The binder covers a surface of a MoaD/ThiS family protein from a Chloroflexota bacterium that spans several strands, a loop near the N terminus and the C-terminal tail. Much of this surface is nonpolar, with charged side chains among the hydrophobic ones.

Target sequence: MAIKIRVPGALRQLTRGAAIVEVDAGDVSAALDALNQKYPGFRERLYDDKGQLRQFINIYRNDEDIRFGSGLKTPLAENDDLSIVPAVAGGRTGTGR

The starting design is a three-helix minibinder of 89 residues: DEYYSVEEISDEFLKELAREEYEKQKDRFLRRVSRQWGVPYEIVEEDYEAYLLMFRARTKRRARLLGRKLSKKEYRELVEEVFDDELNQ

Folding the sequences together gives this model.
């Protein structure tokens, strides 16, 4: 699947300024792996030592927080957008607050 | 009462909804992102349109649960909830 990953300004030093990185991936986890393969350094910023997405990272598939769905296993369709949005709290949107 | 779609969510729309309280909470949020990520405030502020996804995603989910668009009052409450989740947890 051809996917656009929107990189926030806070992380654009890793992409040497690119705001959008195009990858081929079938789910969110694969998309983030492809991003790290193109631009090393993302894994350390996005994942903790246990391989889980850090609490202060929000990932949106189009306009939907992946934590409301299947998280990193959320499937991706052709021309879906992923947006990486750094935050302070993270992880709380799935509880109905 | 007027009802608003998710496509209407912008910085200007949110300023109009909550005026000074929105600006205060926005500033607090952006400063925390700047500190947490070690990035100058100006860089974080320039990218604020990306953070509007916090409001859009929650709005879309709330509207789906209600079966209708949100009112102005419901948007004000949602804005408070989003910032409370980010700043107090």
């Amino acid at each position: 699947m051809a996917i656009k990953i929107r990189v926030p300004g806070a992380l654009r030093q890793l992409t040497r300024g690119a705001a959008i990185v195009e990858v081929d991936a079938g789910d969110v986890s694969a998309a983030l792996d492809a991003l790290n393969q193109k631009y090393p350094g993302f894994r350390e910023r996005l994942y903790d030592d246990k391989g889980q997405l850090r609490q202060f990272i929000n990932i949106y598939r189009n306009d939907e927080d992946i934590r409301f769905g299947s998280g990193l296993k959320t499937p991706l369709a052709e021309n879906d957008d992923l947006s990486i949005v750094p935050a302070v709290a993270g992880g709380r949107t799935g509880t109905g607050r | 009462d007027e009802y608003y779609s998710v496509e209407e969510i912008s910085d200007e729309f949110l300023k109009e909804l909550a005026r000074e309280e929105y600006e205060k909470q926005k500033d607090r949020f952006l400063r925390r992102v700047s500190r947490q990520w070690g990035v100058p405030y100006e860089i974080v502020e320039e990218d604020y349109e990306a953070y509007l996804l916090m409001f859009r995603a929650r709005t879309k989910r709330r509207a789906r649960l209600l079966g209708r668009k949100l009112s102005k009052k419901e948007y004000r409450e949602l804005v408070e909830e989003v910032f409370d989740d980010e700043l107090n947890q």

Every structure here is a prediction, and each outcome is computed from those structures, with nothing measured by experiment.

Round 1 edits the binder from Q to N at position 36 and D to S at position 84, and is predicted to be neutral. In helix 1, Q36 lies against target F56 and V88 and hydrogen-bonds to the backbone of target A87. The shorter asparagine only grazes the tail, while serine gives up a faint contact with target R97. Binder V33 now meets target A87, which may compensate. Neither edit is kept.

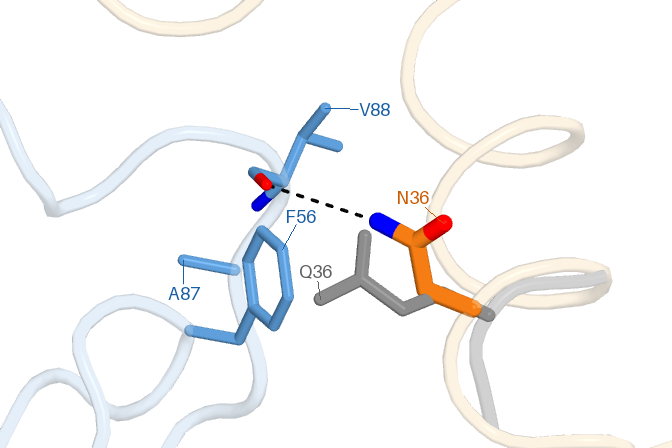
Q to N at position 36 beside target F56, A87 and V88, with the old side chain gray, the new one orange and target residues blue. Dashes in these pictures mark polar contacts in a single prediction; the discussion ignores those that don't recur across predictions.

Round 2 combines Q to L at position 36, D to M at position 47 and Y to H at position 51, a set predicted to be strongly deleterious. Binder D47 normally pairs with target R12 and hydrogen-bonds to the backbone of target G9, while binder Y51 covers target V85 and P86. Methionine cannot replace those polar links, a plausible cost, but the variant cannot be placed reliably.

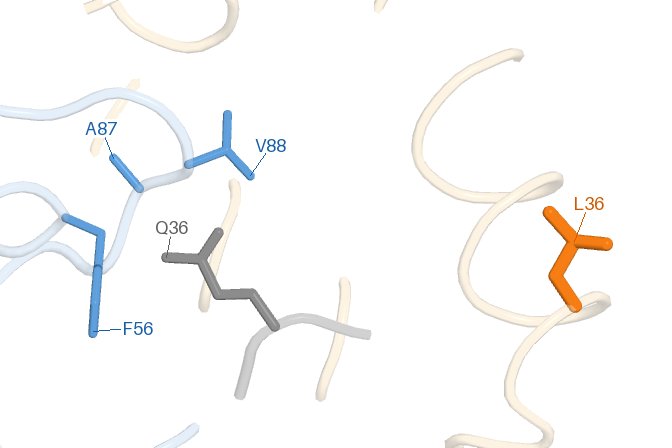
Q to L at position 36, overlaid on the earlier pose, with target F56, A87 and V88.

In round 3, Q to M at position 36 with W to F at position 37 is predicted to be deleterious. Binder W37 nestles among target L11, R45, F56, I57 and P86. A smaller ring might fill that space less well, but the modelled complex is too uncertain to tell.

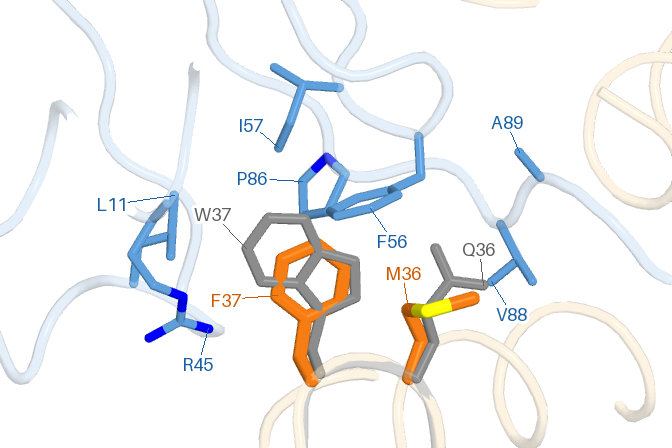
Q to M at position 36 and W to F at position 37, near target F56, P86 and V88.

Round 4 tries I to E at position 43 and A to E at position 50, with a neutral prediction. Position 43 loses its contact with target G9. Where alanine only brushed target V85, E50 reaches target P8, G9 and R12, but binder D47 lets go of the first two. The new acid seems largely to take over an existing job, and the starting design stays.

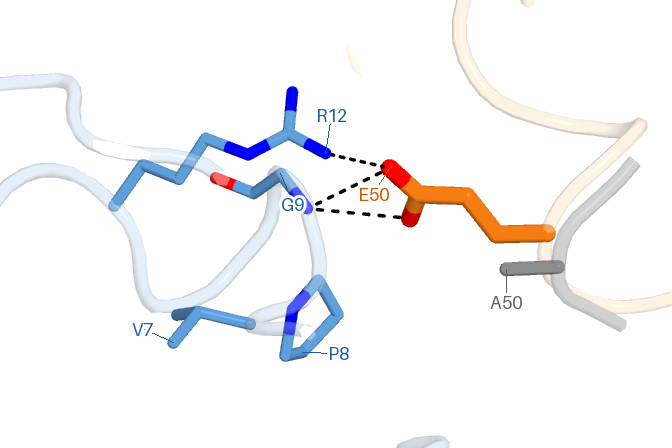
A to E at position 50, with target P8, G9 and R12.

For round 5, W to F at position 37, A to K at position 57 and E to G at position 86 are together predicted to be strongly deleterious. No dependable arrangement emerges. Besides the smaller ring, lysine may crowd target Y60, where alanine sat, and glycine cannot make the glutamate's hydrogen bond to the backbone of target V88.

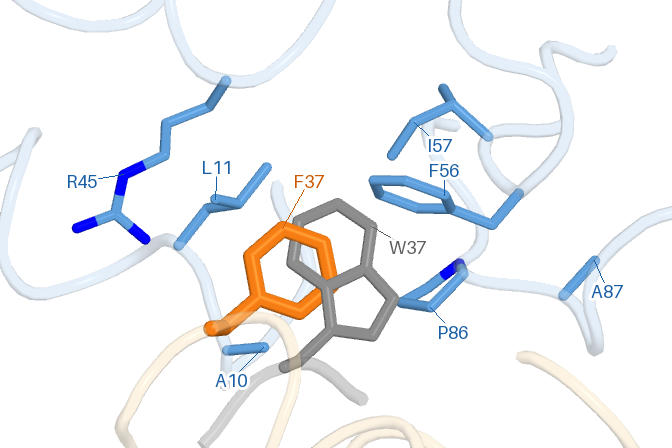
W to F at position 37, among target L11, R45, F56, I57 and P86.

Round 6 brings Q to L at position 36, E to K at position 81 and E to I at position 86, and the predicted effect is neutral. Leucine still rests on target F56 and V88, suggesting that this site accepts a nonpolar side chain. Both hydrogen bonds to the tail disappear, as does position 81's slight contact with target R97, while binder E46 gains a salt bridge to target R12. The edits are set aside.

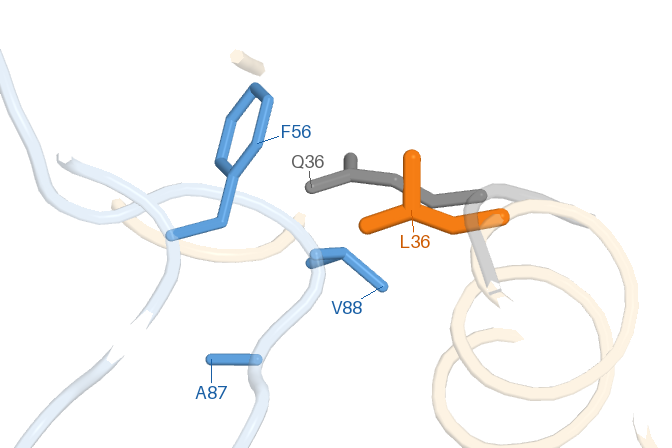
Q to L at position 36, next to target F56, A87 and V88.

Round 7, V to F at position 39 and R to P at position 61, is predicted to be deleterious. The positions keep their respective target partners, A10 and F68, but the salt bridge from binder D47 to target R12 is among the losses elsewhere. Proline may distort helix 2, or the larger ring may shift the binder's loop.

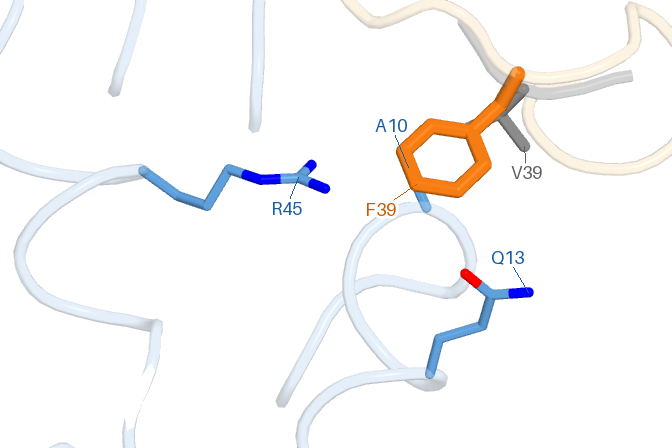
V to F at position 39, with target A10, Q13 and R45.

In round 8, D to P at position 47 and A to L at position 57 give a strongly deleterious prediction. The binder has no trustworthy placement. Proline removes the acid facing target R12 and probably strains helix 2, while leucine may be too bulky beside target Y60.

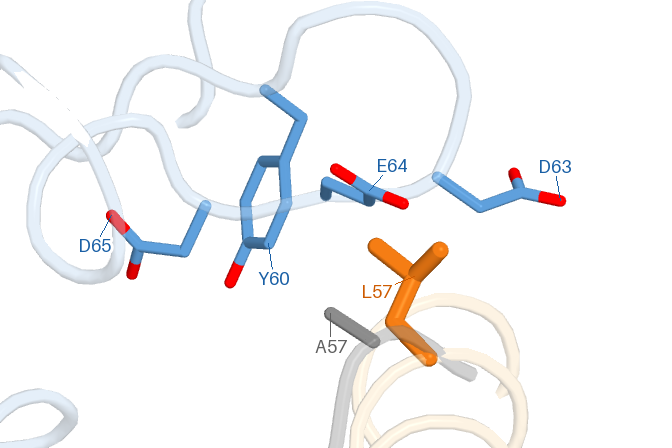
A to L at position 57, superimposed on the earlier pose, near target Y60 and D63.

Round 9 pairs R to F at position 32 with M to E at position 54 and is predicted to be strongly deleterious. Binder R32 originally leans on target V88, and binder M54 skims target Y60. A charge near that aromatic ring could be costly to bury, although the new contacts cannot be read with confidence.

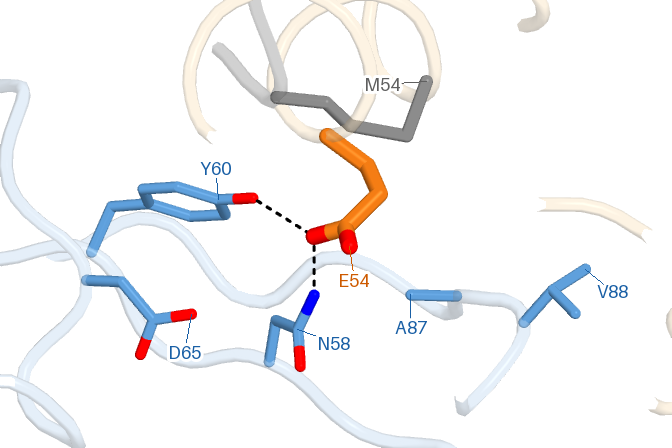
M to E at position 54, with target N58, Y60 and A87.

Round 10 makes D to E at position 85 and E to V at position 86, which is predicted to be neutral. The salt bridge to target R97 and the hydrogen bond to target V88 both go. Binder E46 picks up target R12, and binder M54 settles onto target Y60 and V85, perhaps balancing the losses. The starting design remains the best design so far.

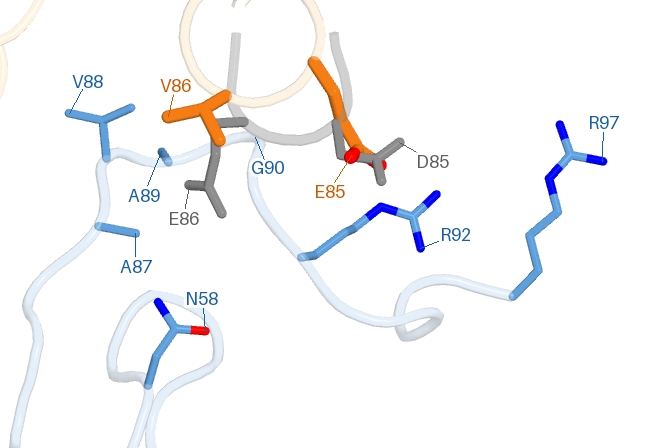
D to E at position 85 and E to V at position 86, along target V88, A89 and R97.

In round 11, W to F at position 37 with G to K at position 67 is predicted to be beneficial. Phenylalanine retains only target F56 and P86 from tryptophan's partners, and loop position 67 makes no lasting contact before or after. Binder M54 closes onto target Y60 and V85, so the interface may sit better overall. Since F37 also appears in deleterious rounds 3 and 5, its companions seem to matter. Both edits are carried forward.

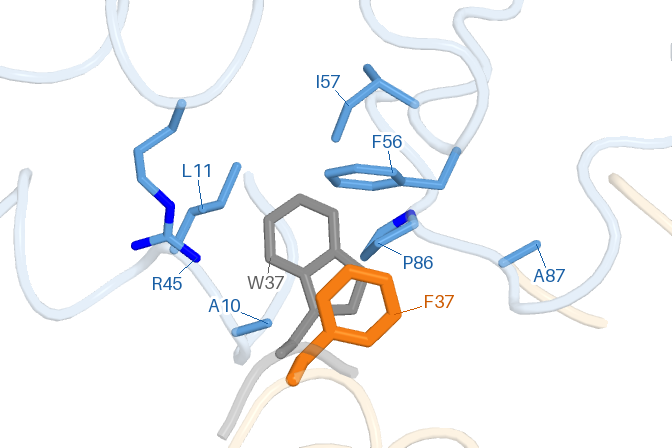
W to F at position 37, with target A10, F56, I57 and P86.

Round 12 applies R to M at position 32 and E to V at position 86 to this new design, and the pair is predicted to be deleterious. Both positions slip away from target V88, and the hydrogen bond to its backbone is lost. Valine was tolerated in round 10, so loosening both holds at once may be the problem.

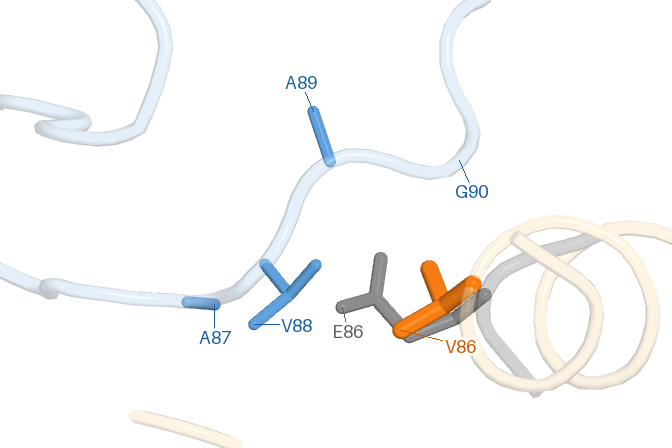
E to V at position 86, beside target A87, V88 and A89.

Round 13 introduces Q to M at position 36, A to L at position 50 and R to K at position 56, with a beneficial prediction. Leucine spans target R6, P8 and V85, a patch alanine hardly reached. Methionine adds target F56 to an existing contact with target V88, while position 56 loses a marginal contact with target D63. Fuller nonpolar packing is the likely gain, though no edit is isolated. All three join the best design so far.

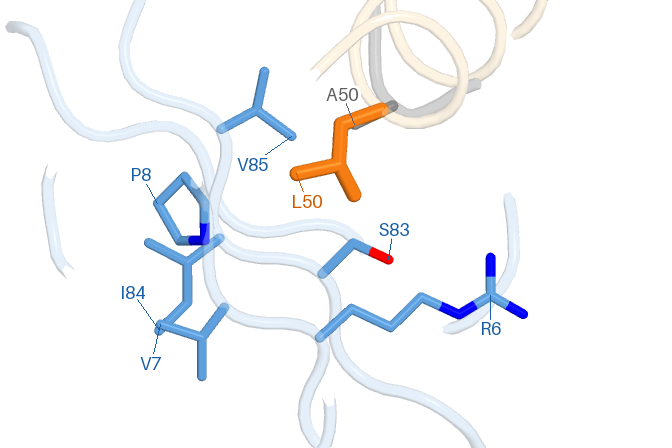
A to L at position 50, with target R6, P8 and V85.

For round 14, M to L at position 54 plus E to K at position 80 is predicted to be beneficial. Leucine keeps methionine's contacts with target Y60, V85 and A87 and adds target N58. Position 80 stays off the interface, so a snugger fit of the branched side chain is the simpler explanation, though lysine could act indirectly. Both edits are retained.

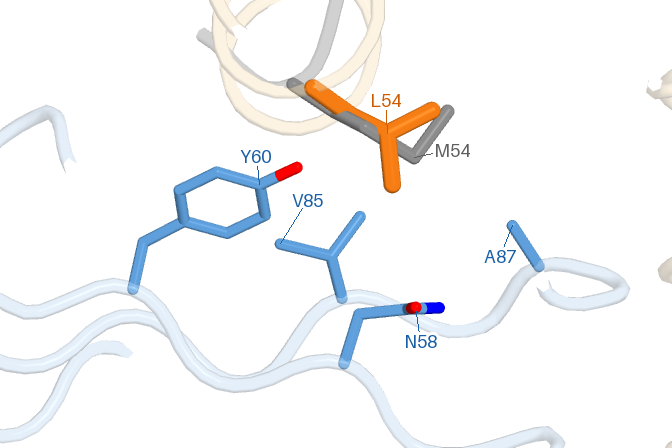
M to L at position 54, among target N58, Y60, V85 and A87.

Round 15, R to F at position 32 and R to K at position 58, is predicted to be strongly deleterious. Position 32 still touches target V88. Binder R58, however, hydrogen-bonds to target N58 and the backbone of target V88, whereas lysine merely brushes target Y60. Charge alone seems unable to replace arginine's forked array of donors, although F32, also present in round 9, may share the blame.

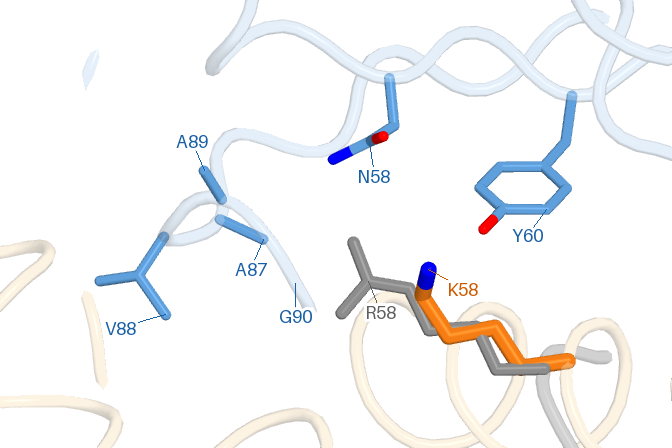
R to K at position 58, near target N58, Y60 and V88.

Round 16 tests V to I at position 33, A to G at position 57 and E to V at position 86, and the prediction is strongly deleterious. Isoleucine extends from target P86 to A87 and V88, but position 86 leaves the tail and binder R58 loses its hydrogen bond there. Glycine also gives up close packing against target Y60 and may loosen helix 2.

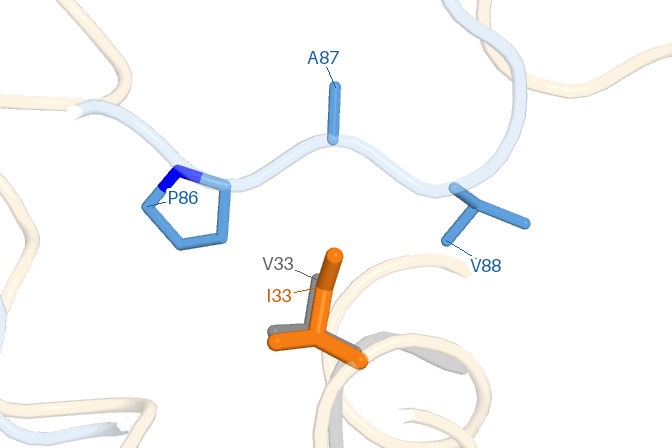
V to I at position 33, with target P86, A87 and V88.

The best design overall comes from round 14 and carries the edits of rounds 11, 13 and 14. It is predicted to be far better than the start, with a confidently modelled interface.

Final sequence: DEYYSVEEISDEFLKELAREEYEKQKDRFLRRVSRMFGVPYEIVEEDYELYLLLFKARTKRRARLLKRKLSKKEYRELVKEVFDDELNQ

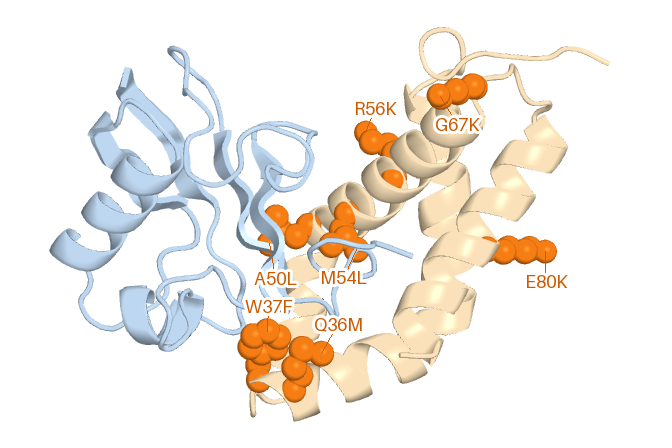
The whole final complex, with the target pale blue, the binder pale orange and side chains that differ from the start as orange spheres.

Against this target, the predictions favor a nonpolar core of well-fitted side chains. Binder M36 and F37 cover target F56, binder L50 bridges target P8 and V85, and binder L54 and the small A57 meet target Y60. Around that core they favor specific polar groups: acids at binder positions 46 and 47 facing target R12, arginine at 58 bonding to target N58 and the tail backbone, and binder R32 and E86 holding target V88.

Though every edit was tried in company, the predictions argue against proline or glycine in helix 2, an acid at binder position 54, bulk at 57, phenylalanine at 32 and lysine at 58, and they counsel caution in releasing the target's tail.